# Exploring a nanobody interface with a bacterial PIN-domain protein

The target is a putative bacterial nucleic acid-binding protein that contains a PIN domain.

Target sequence: MKIVSNTGPIIALAKIGKLGLLKEIAPEVLIPLTIYRELFAKVGRESQVIDQALADFMRVTEVKEIDPVITIAIAGLDEGEKQAIALASTFSEELVLLLDDRAGRRVAQKLGFSTTGSIGVLLRLKEKGAIENVGLLLSEMRDRGYWLDDKVIEVAKRLAGEND

Starting nanobody binder, numbered sequentially along the chain: DVQLQESGGGSVQAGGSLTLSCTASGLVDTLKRTGWYRQAPGKERELIATIRLNGRANYKDSVQGRFIITRDNTGDNTKSTVTLQMNRLKPEDTAVYYCNTYSPWLGKETWGQGTRVTVSS

Here is the predicted structure of the unmutated complex.
């Protein structure tokens, strides 16, 4: 299983020091060249963690020719989301798109792609025993500037079995 | 994880209709496909219909044209509902019907508990 990711989940996981754990879920995480450039425009202290991932399990991949049907379907999305979905559309293998934005996830799902986000990563890592508490990590994400609605955190805690 | 809840089973006379629902909760955005299986007494469980995220459906020949699988794309990100409309039911459609989902993210299939459908002559 491959992961193709947008910037949001990468930055979010990097901010809480958990980006390296993505390789527990998938051996390869692909990012489009445009998203790679966007990452380094947005990060400060997280750049070391992202560089470590790029030396290990993350790969920058150039998006080539894509189906015009895909181009039309993604036209209303921001460039990072366009590039993530476009890259995913070039693979025939089983993959999951890692996207946090609602608009991008909806378009990807209509195109037939399985999706997840930063919360889904934390839930999977807890299931694998790589982390202990999803709710605490989500609170830490929010404390470090990642926007998370209280309702979203409460749903995630329930899904994680954390009813404190 | 993903949990499934099935509903809509029951008894009808031949020629009648029933609608089954399968509601998935949890990591539903990770699901790639949902399917309906059935198992008649003394027989093996058989796949009868599937639907993918993009709405593409496939049917076993024995139900083609009589059964319609649809996916509800409305609602929040924590639930997904797939519906099986069963028309022109025949006694040989009598079985326990099971919902099944697959998530590449979780690397596994999930099964519902089953709902009984009985079609009388």
């Amino acid at each position: 299983m491959k992961i193709v990711s947008n910037t949001g989940p990468i930055i979010a996981l990097a901010k809480i020091g958990k980006l390296g754990l993505l390789k527990e879920i998938a051996p390869e995480v692909l990012i489009p060249l445009t998203i790679y450039r966007e990452l380094f425009a947005k990060v400060g202290r997280e750049s070391q963690v992202i560089d470590q991932a790029l030396a290990d399990f993350m790969r920058v991949t150039e998006v080539k020719e894509i189906d015009p049907v895909i181009t039309i379907a993604i036209a209303g999305l921001d460039e990072g989301e366009k590039q993530a979905i476009a890259l995913a559309s070039t693979f025939s293998e089983e993959l999951v798109l890692l996207l946090d934005d609602r608009a991008g996830r909806r378009v990807a799902q209509k195109l037939g792609f399985s999706t997840t986000g930063s919360i889904g990563v934390l839930l999977r890592l807890k299931e694998k025993g790589a982390i202990e508490n999803v709710g605490l990590l989500l609170s830490e994400m929010r404390d470090r500037g990642y926007w998370l609605d209280d309702k979203v955190i409460e749903v995630a805690k329930r899904l994680a079995g954390e009813n404190d | 994880d993903v949990q499934l809840q099935e509903s809509g089973g029951g008894s009808v006379q031949a020629g009648g209709s029933l609608t089954l629902s399968c509601t998935a909760s949890g990591l539903v955005d990770t699901l790639k496909r949902t399917g309906w299986y059935r198992q008649a007494p003394g027989k093996e469980r058989e796949l009868i219909a599937t639907i993918r995220l993009n709405g593409r459906a496939n049917y076993k020949d024995s139900v083609q044209g009589r059964f319609i699988i649809t996916r509800d794309n409305t609602g929040d990100n924590t639930k997904s509902t797939v519906t099986l409309q069963m028309n022109r039911l025949k006694p040989e459609d009598t079985a326990v019907y099971y919902c099944n989902t697959y998530s590449p993210w979780l690397g596994k299939e999930t099964w519902g508990q089953g709902t009984r459908v009985t079609v009388s002559s």

All structures and binding outcomes here are computed predictions, and none has been measured.

## Trial 1

Q: Would you keep the binder swap G26N or drop it?

A: Drop it; predicted binding suffers badly. G26, in CDR1, only grazes the target's L159, and with asparagine there the binder cannot be placed reliably. The loop may need glycine's small size or backbone freedom. The starting design remains the reference, the best design so far and the basis for the next trial.

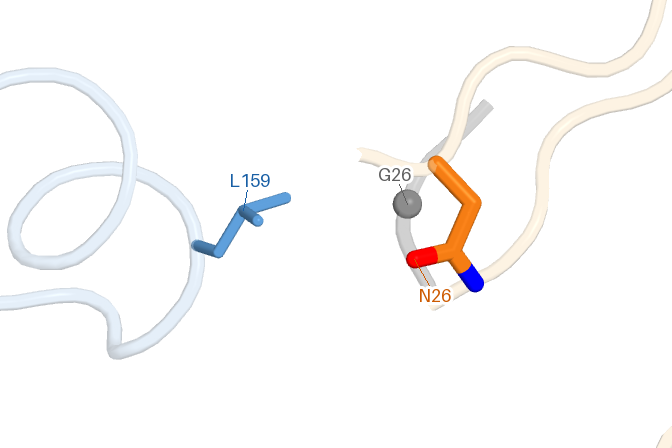
G26N near the target's L159, with the old side chain in gray, the new one in orange and the target in blue. The close-ups each come from a single predicted structure, whose polar contacts are dashed; a bond that most other predictions lack is treated as absent in the text.

## Trial 2

Q: True or false: L27F/D29G, both in CDR1, strengthens binding.

A: True, predicted binding improves. L27 only brushes the target's L123, whereas the larger F27 rests against L123, R124 and E127. G29 gives up aspartate's salt bridge to target R105 and hydrogen bond to Q109, but keeps the backbone hydrogen bond with T115. The binder's D1 also gains a backbone hydrogen bond to target E127. Neither swap can take sole credit, and both enter the reference.

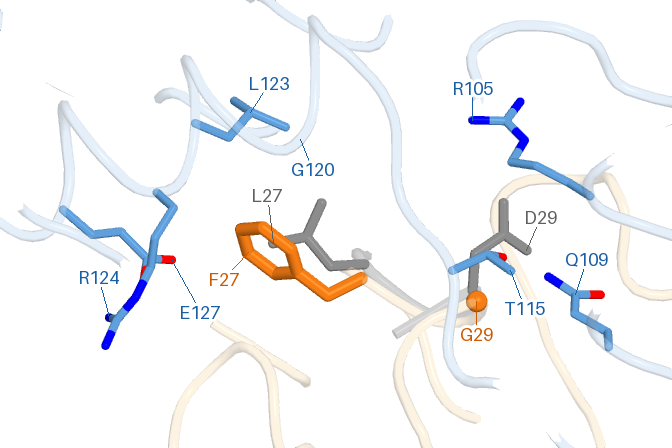
L27F/D29G with target residues R105, Q109, T115, L123, R124 and E127.

## Trial 3

Q: Should G29D/Y102F be avoided?

A: Yes, predicted binding drops sharply, and no dependable pose emerges. In the reference, CDR3's Y102 lies against target E94 and hydrogen-bonds to it. Phenylalanine lacks the hydroxyl for that bond, a plausible cause since the starting design accommodates D29, though the pair does not isolate it.

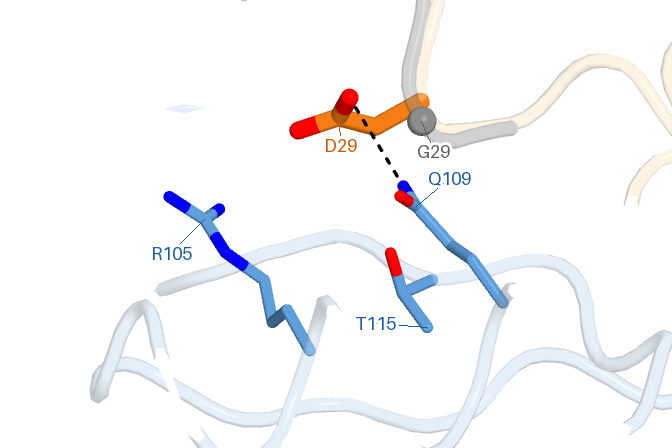
G29D with target residues R105, Q109 and T115.

## Trial 4

Q: What consequence does L53I, in CDR2, have for binding?

A: Modelled binding becomes stronger. Leucine touches the target's G112, while isoleucine reaches both Q109 and G112, and the binder's N54 now meets G112 too. Branching closer to the backbone may fit better where this target helix turns into a loop. L53I joins the reference.

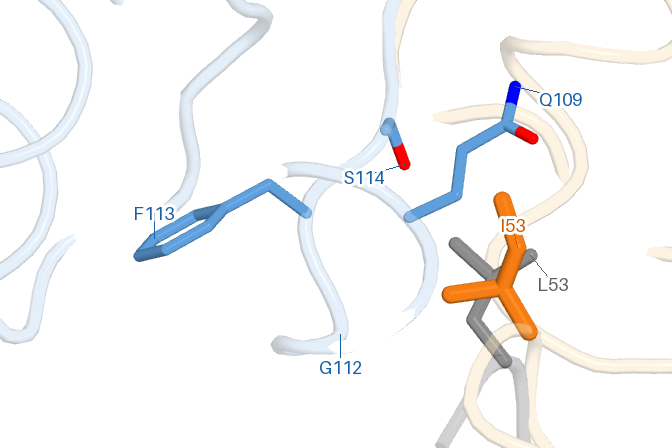
L53I with target residues Q109, G112, F113 and S114.

## Trial 5

Q: Relative to the reference, is F27L/K108R a tighter or a looser binder?

A: Neither; predicted affinity is about the same. L27 keeps F27's contacts with target G120 and L123 but loses R124 and E127. In CDR3, K108 has no lasting partner, whereas R108 forms a salt bridge with target E127 while approaching the positively charged R124. Gains and losses may cancel, and the reference stands.

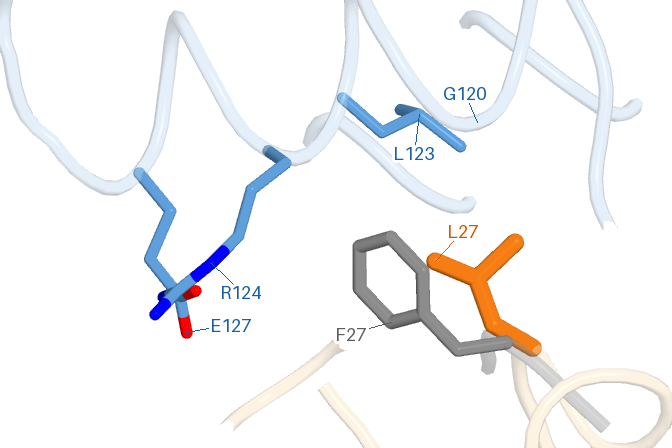
F27L with target residues G120, L123, R124 and E127.

## Trial 6

Q: Would I53T hurt how this binder sticks to the target?

A: Yes, it is predicted to hurt. Threonine trades isoleucine's packing against target Q109 and G112 for hydrogen bonds to their backbone. These may not repay the lost nonpolar contact and the cost of taking a hydroxyl out of water. I53 stays.

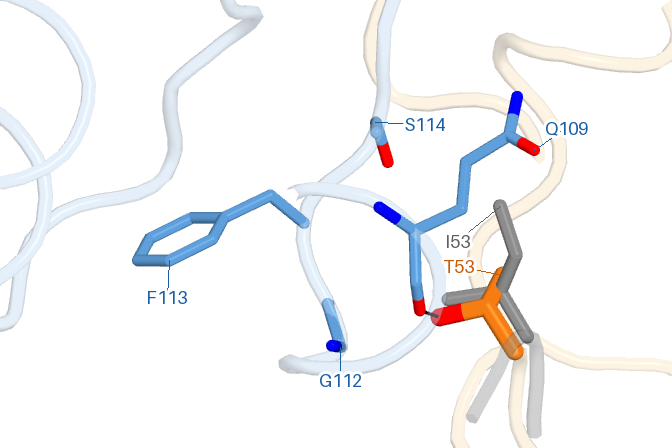
I53T with target residues Q109, G112, F113 and S114.

## Trial 7

Q: Would you keep G29R/P104R or drop it?

A: Drop it; predicted binding is far weaker, with no trustworthy pose. In the reference, G29 pairs with the backbone of target T115, and CDR3's P104 sits against target E94, V96 and S114. A long, charged arginine could crowd either site, and losing proline could loosen CDR3.

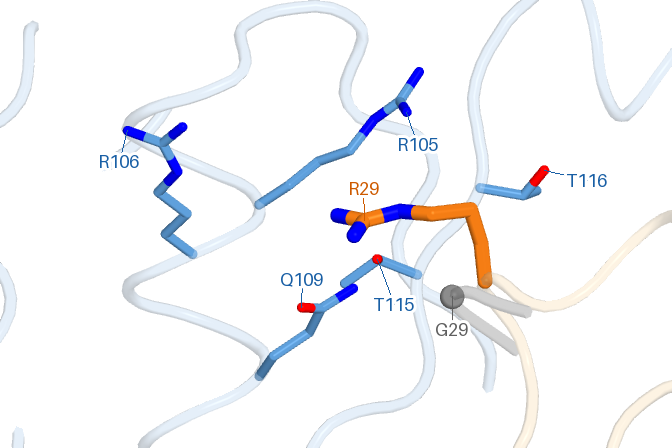
G29R, laid onto the earlier design's pose, with target residues R105, R106, Q109, T115 and T116.

## Trial 8

Q: True or false: T30S, in CDR1, strengthens binding.

A: False; computed binding gets much weaker. Serine keeps threonine's backbone hydrogen bonds with target S114 and T115, so the local contacts do not explain the drop. Elsewhere, the binder's F27 loses target R124 and E127, and its D1 loses the bond to E127. Threonine's methyl group may help hold the loop in position, and T30 stays.

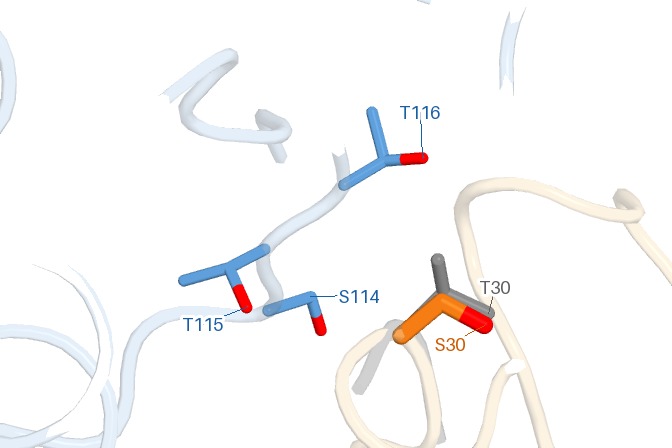
T30S with target residues S114, T115 and T116.

## Trial 9

Q: Should F27L/L106Y be avoided?

A: No, it boosts predicted binding. L27 again covers only target G120 and L123, and CDR3's Y106 leans on target R124 as leucine does. The binder's W105 gains contact with target L98, while its P104 loses target V96. Tyrosine's flat ring may suit arginine's flat charged group, but L106Y is not tested alone. Both swaps enter the reference.

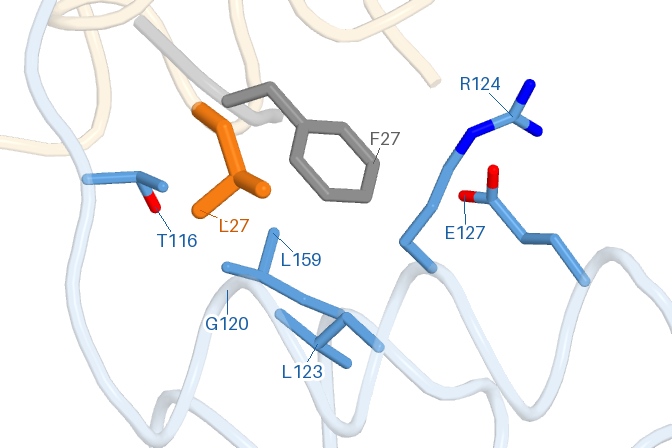
F27L with target residues T116, G120, L123, R124, E127 and L159.

## Trial 10

Q: What does T30S/Y106W do to binding?

A: Binding is expected to weaken. S30 keeps the backbone bonds, and W106 extends beyond target R124 to L123 and E127, but the binder's D1 loses its bond to E127. Since T30S is harmful alone in trial 8, tryptophan need not be at fault. Neither swap is kept.

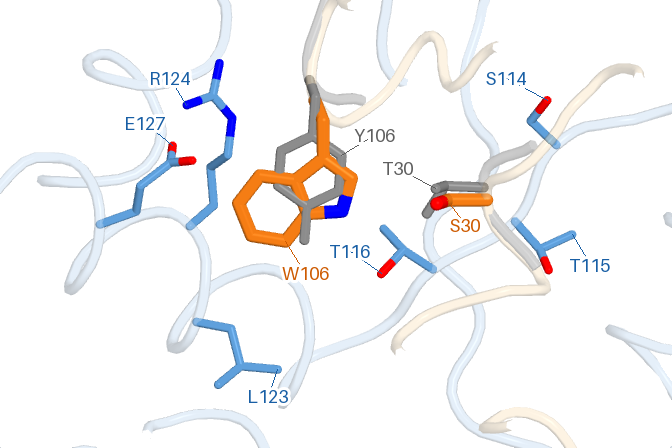
T30S/Y106W with target residues S114, T115, T116, L123, R124 and E127.

## Trial 11

Q: Is T30Y a tighter or a looser binder than the reference?

A: Far looser, by prediction. T30 lies close enough to target S114 and T115 to bond through its backbone, and with tyrosine the binder finds no convincing placement. The ring is probably too bulky for this close approach.

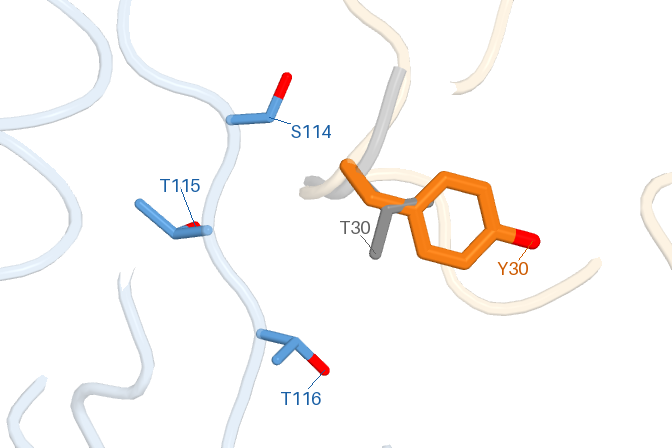
T30Y with target residues S114, T115 and T116.

## Trial 12

Q: Would L31I/I53N hurt how the binder sticks?

A: No, the prediction shows no real effect. In CDR1, either residue at 31 only skims target S114. N53 loses target Q109, keeps G112 and hydrogen-bonds to the backbone of F113, while the binder's N54 loses target K110. The new bond may offset the lost packing, so a polar residue at 53 is not always costly. The reference is unchanged.

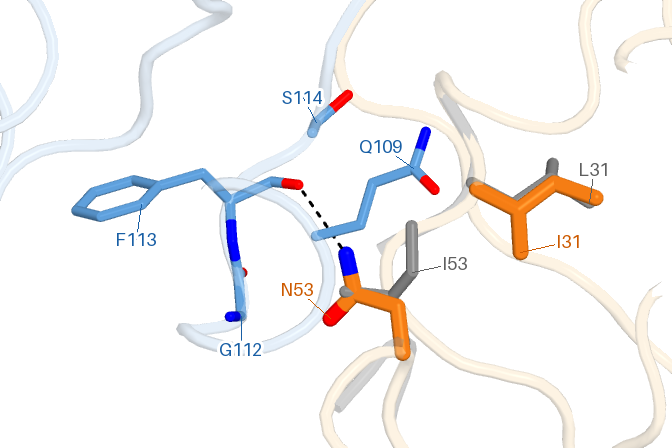
L31I/I53N with target residues Q109, G112, F113 and S114.

## Trial 13

Q: Would you keep L27W/T30L or drop it?

A: Drop it; modelled binding suffers greatly. W27 adds a hydrogen bond to target T116 and contact with I119. L30 rests on target V96 and T116 but forfeits the backbone bonds with S114 and T115, and the binder's W105 loses target L98 and G120. The broken backbone pairing is a likely cause, though W27 may contribute.

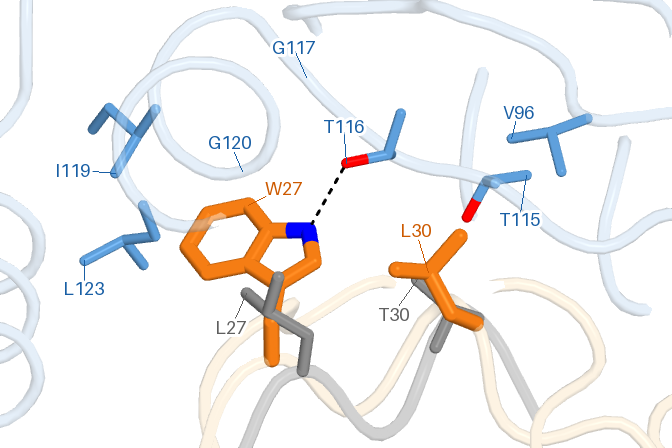
L27W/T30L with target residues V96, T115, T116, I119, G120 and L123.

## Trial 14

Q: True or false: I53S/Y102R strengthens binding.

A: False; predicted binding is much weaker, and the pose is uncertain. Serine offers little to replace I53's packing against target Q109 and G112. Arginine might seem a natural partner for target E94, but it removes the ring and hydroxyl that Y102 uses there. Either swap, or both, could be responsible.

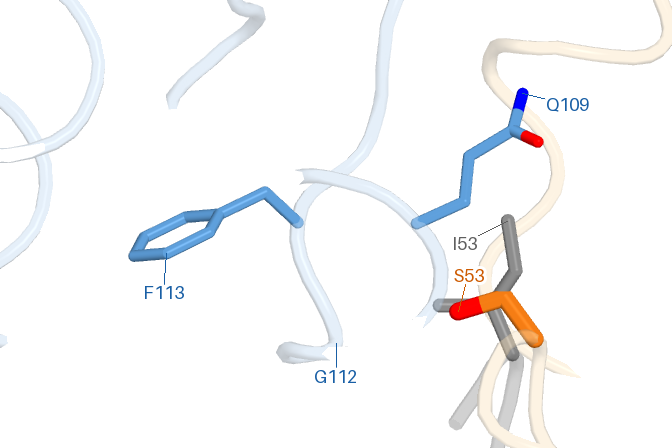
I53S with target residues Q109, G112 and F113.

## Trial 15

Q: Should N54F, in CDR2, be avoided?

A: Yes, computed binding falls steeply. N54 touches target K110 and G112, whereas F54 meets Q109 and K110, and the binder's I53 loses G112 as well. The larger ring may push CDR2 away from this turn, so N54 stays.

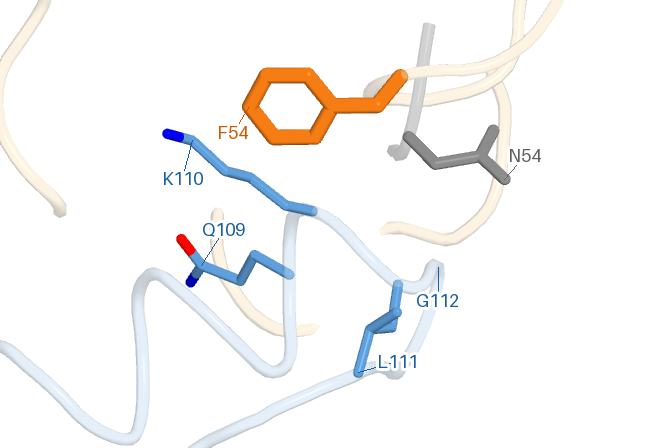
N54F with target residues Q109, K110, L111 and G112.

## What this target wants from a binder

The best design is the reference from trial 9. It differs from the start by D29G/L53I/L106Y and is predicted to bind far better, with a confidently modelled interface.

Final sequence: DVQLQESGGGSVQAGGSLTLSCTASGLVGTLKRTGWYRQAPGKERELIATIRINGRANYKDSVQGRFIITRDNTGDNTKSTVTLQMNRLKPEDTAVYYCNTYSPWYGKETWGQGTRVTVSS

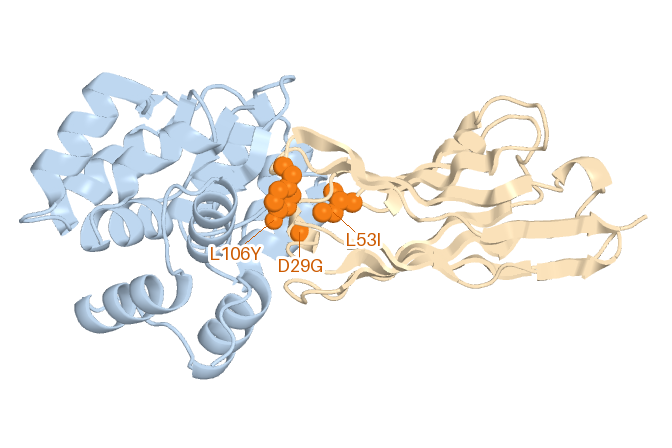
The final complex, with the target in pale blue, the binder in pale orange and the side chains that differ from the start as orange spheres.

In CDR1, the predictions favor G29 and T30, whose backbones pair with target T115, and leucine or phenylalanine at 27 against target G120 and L123. In CDR2, they favor nonpolar, branched I53 and compact N54 around target G112.

In CDR3, the favored design sets Y102 against target E94, P104 against E94 and S114, and an aromatic residue at 106 against R124. The binder's W105, never swapped, occupies a largely hydrophobic patch that includes target I3, I25, V96, L98 and V121.

The predictions argue against G26N, I53T, N54F and replacing T30 with either a smaller or a larger side chain. Changes to the binder's Y102 and P104 also look risky, although that evidence comes only from paired swaps.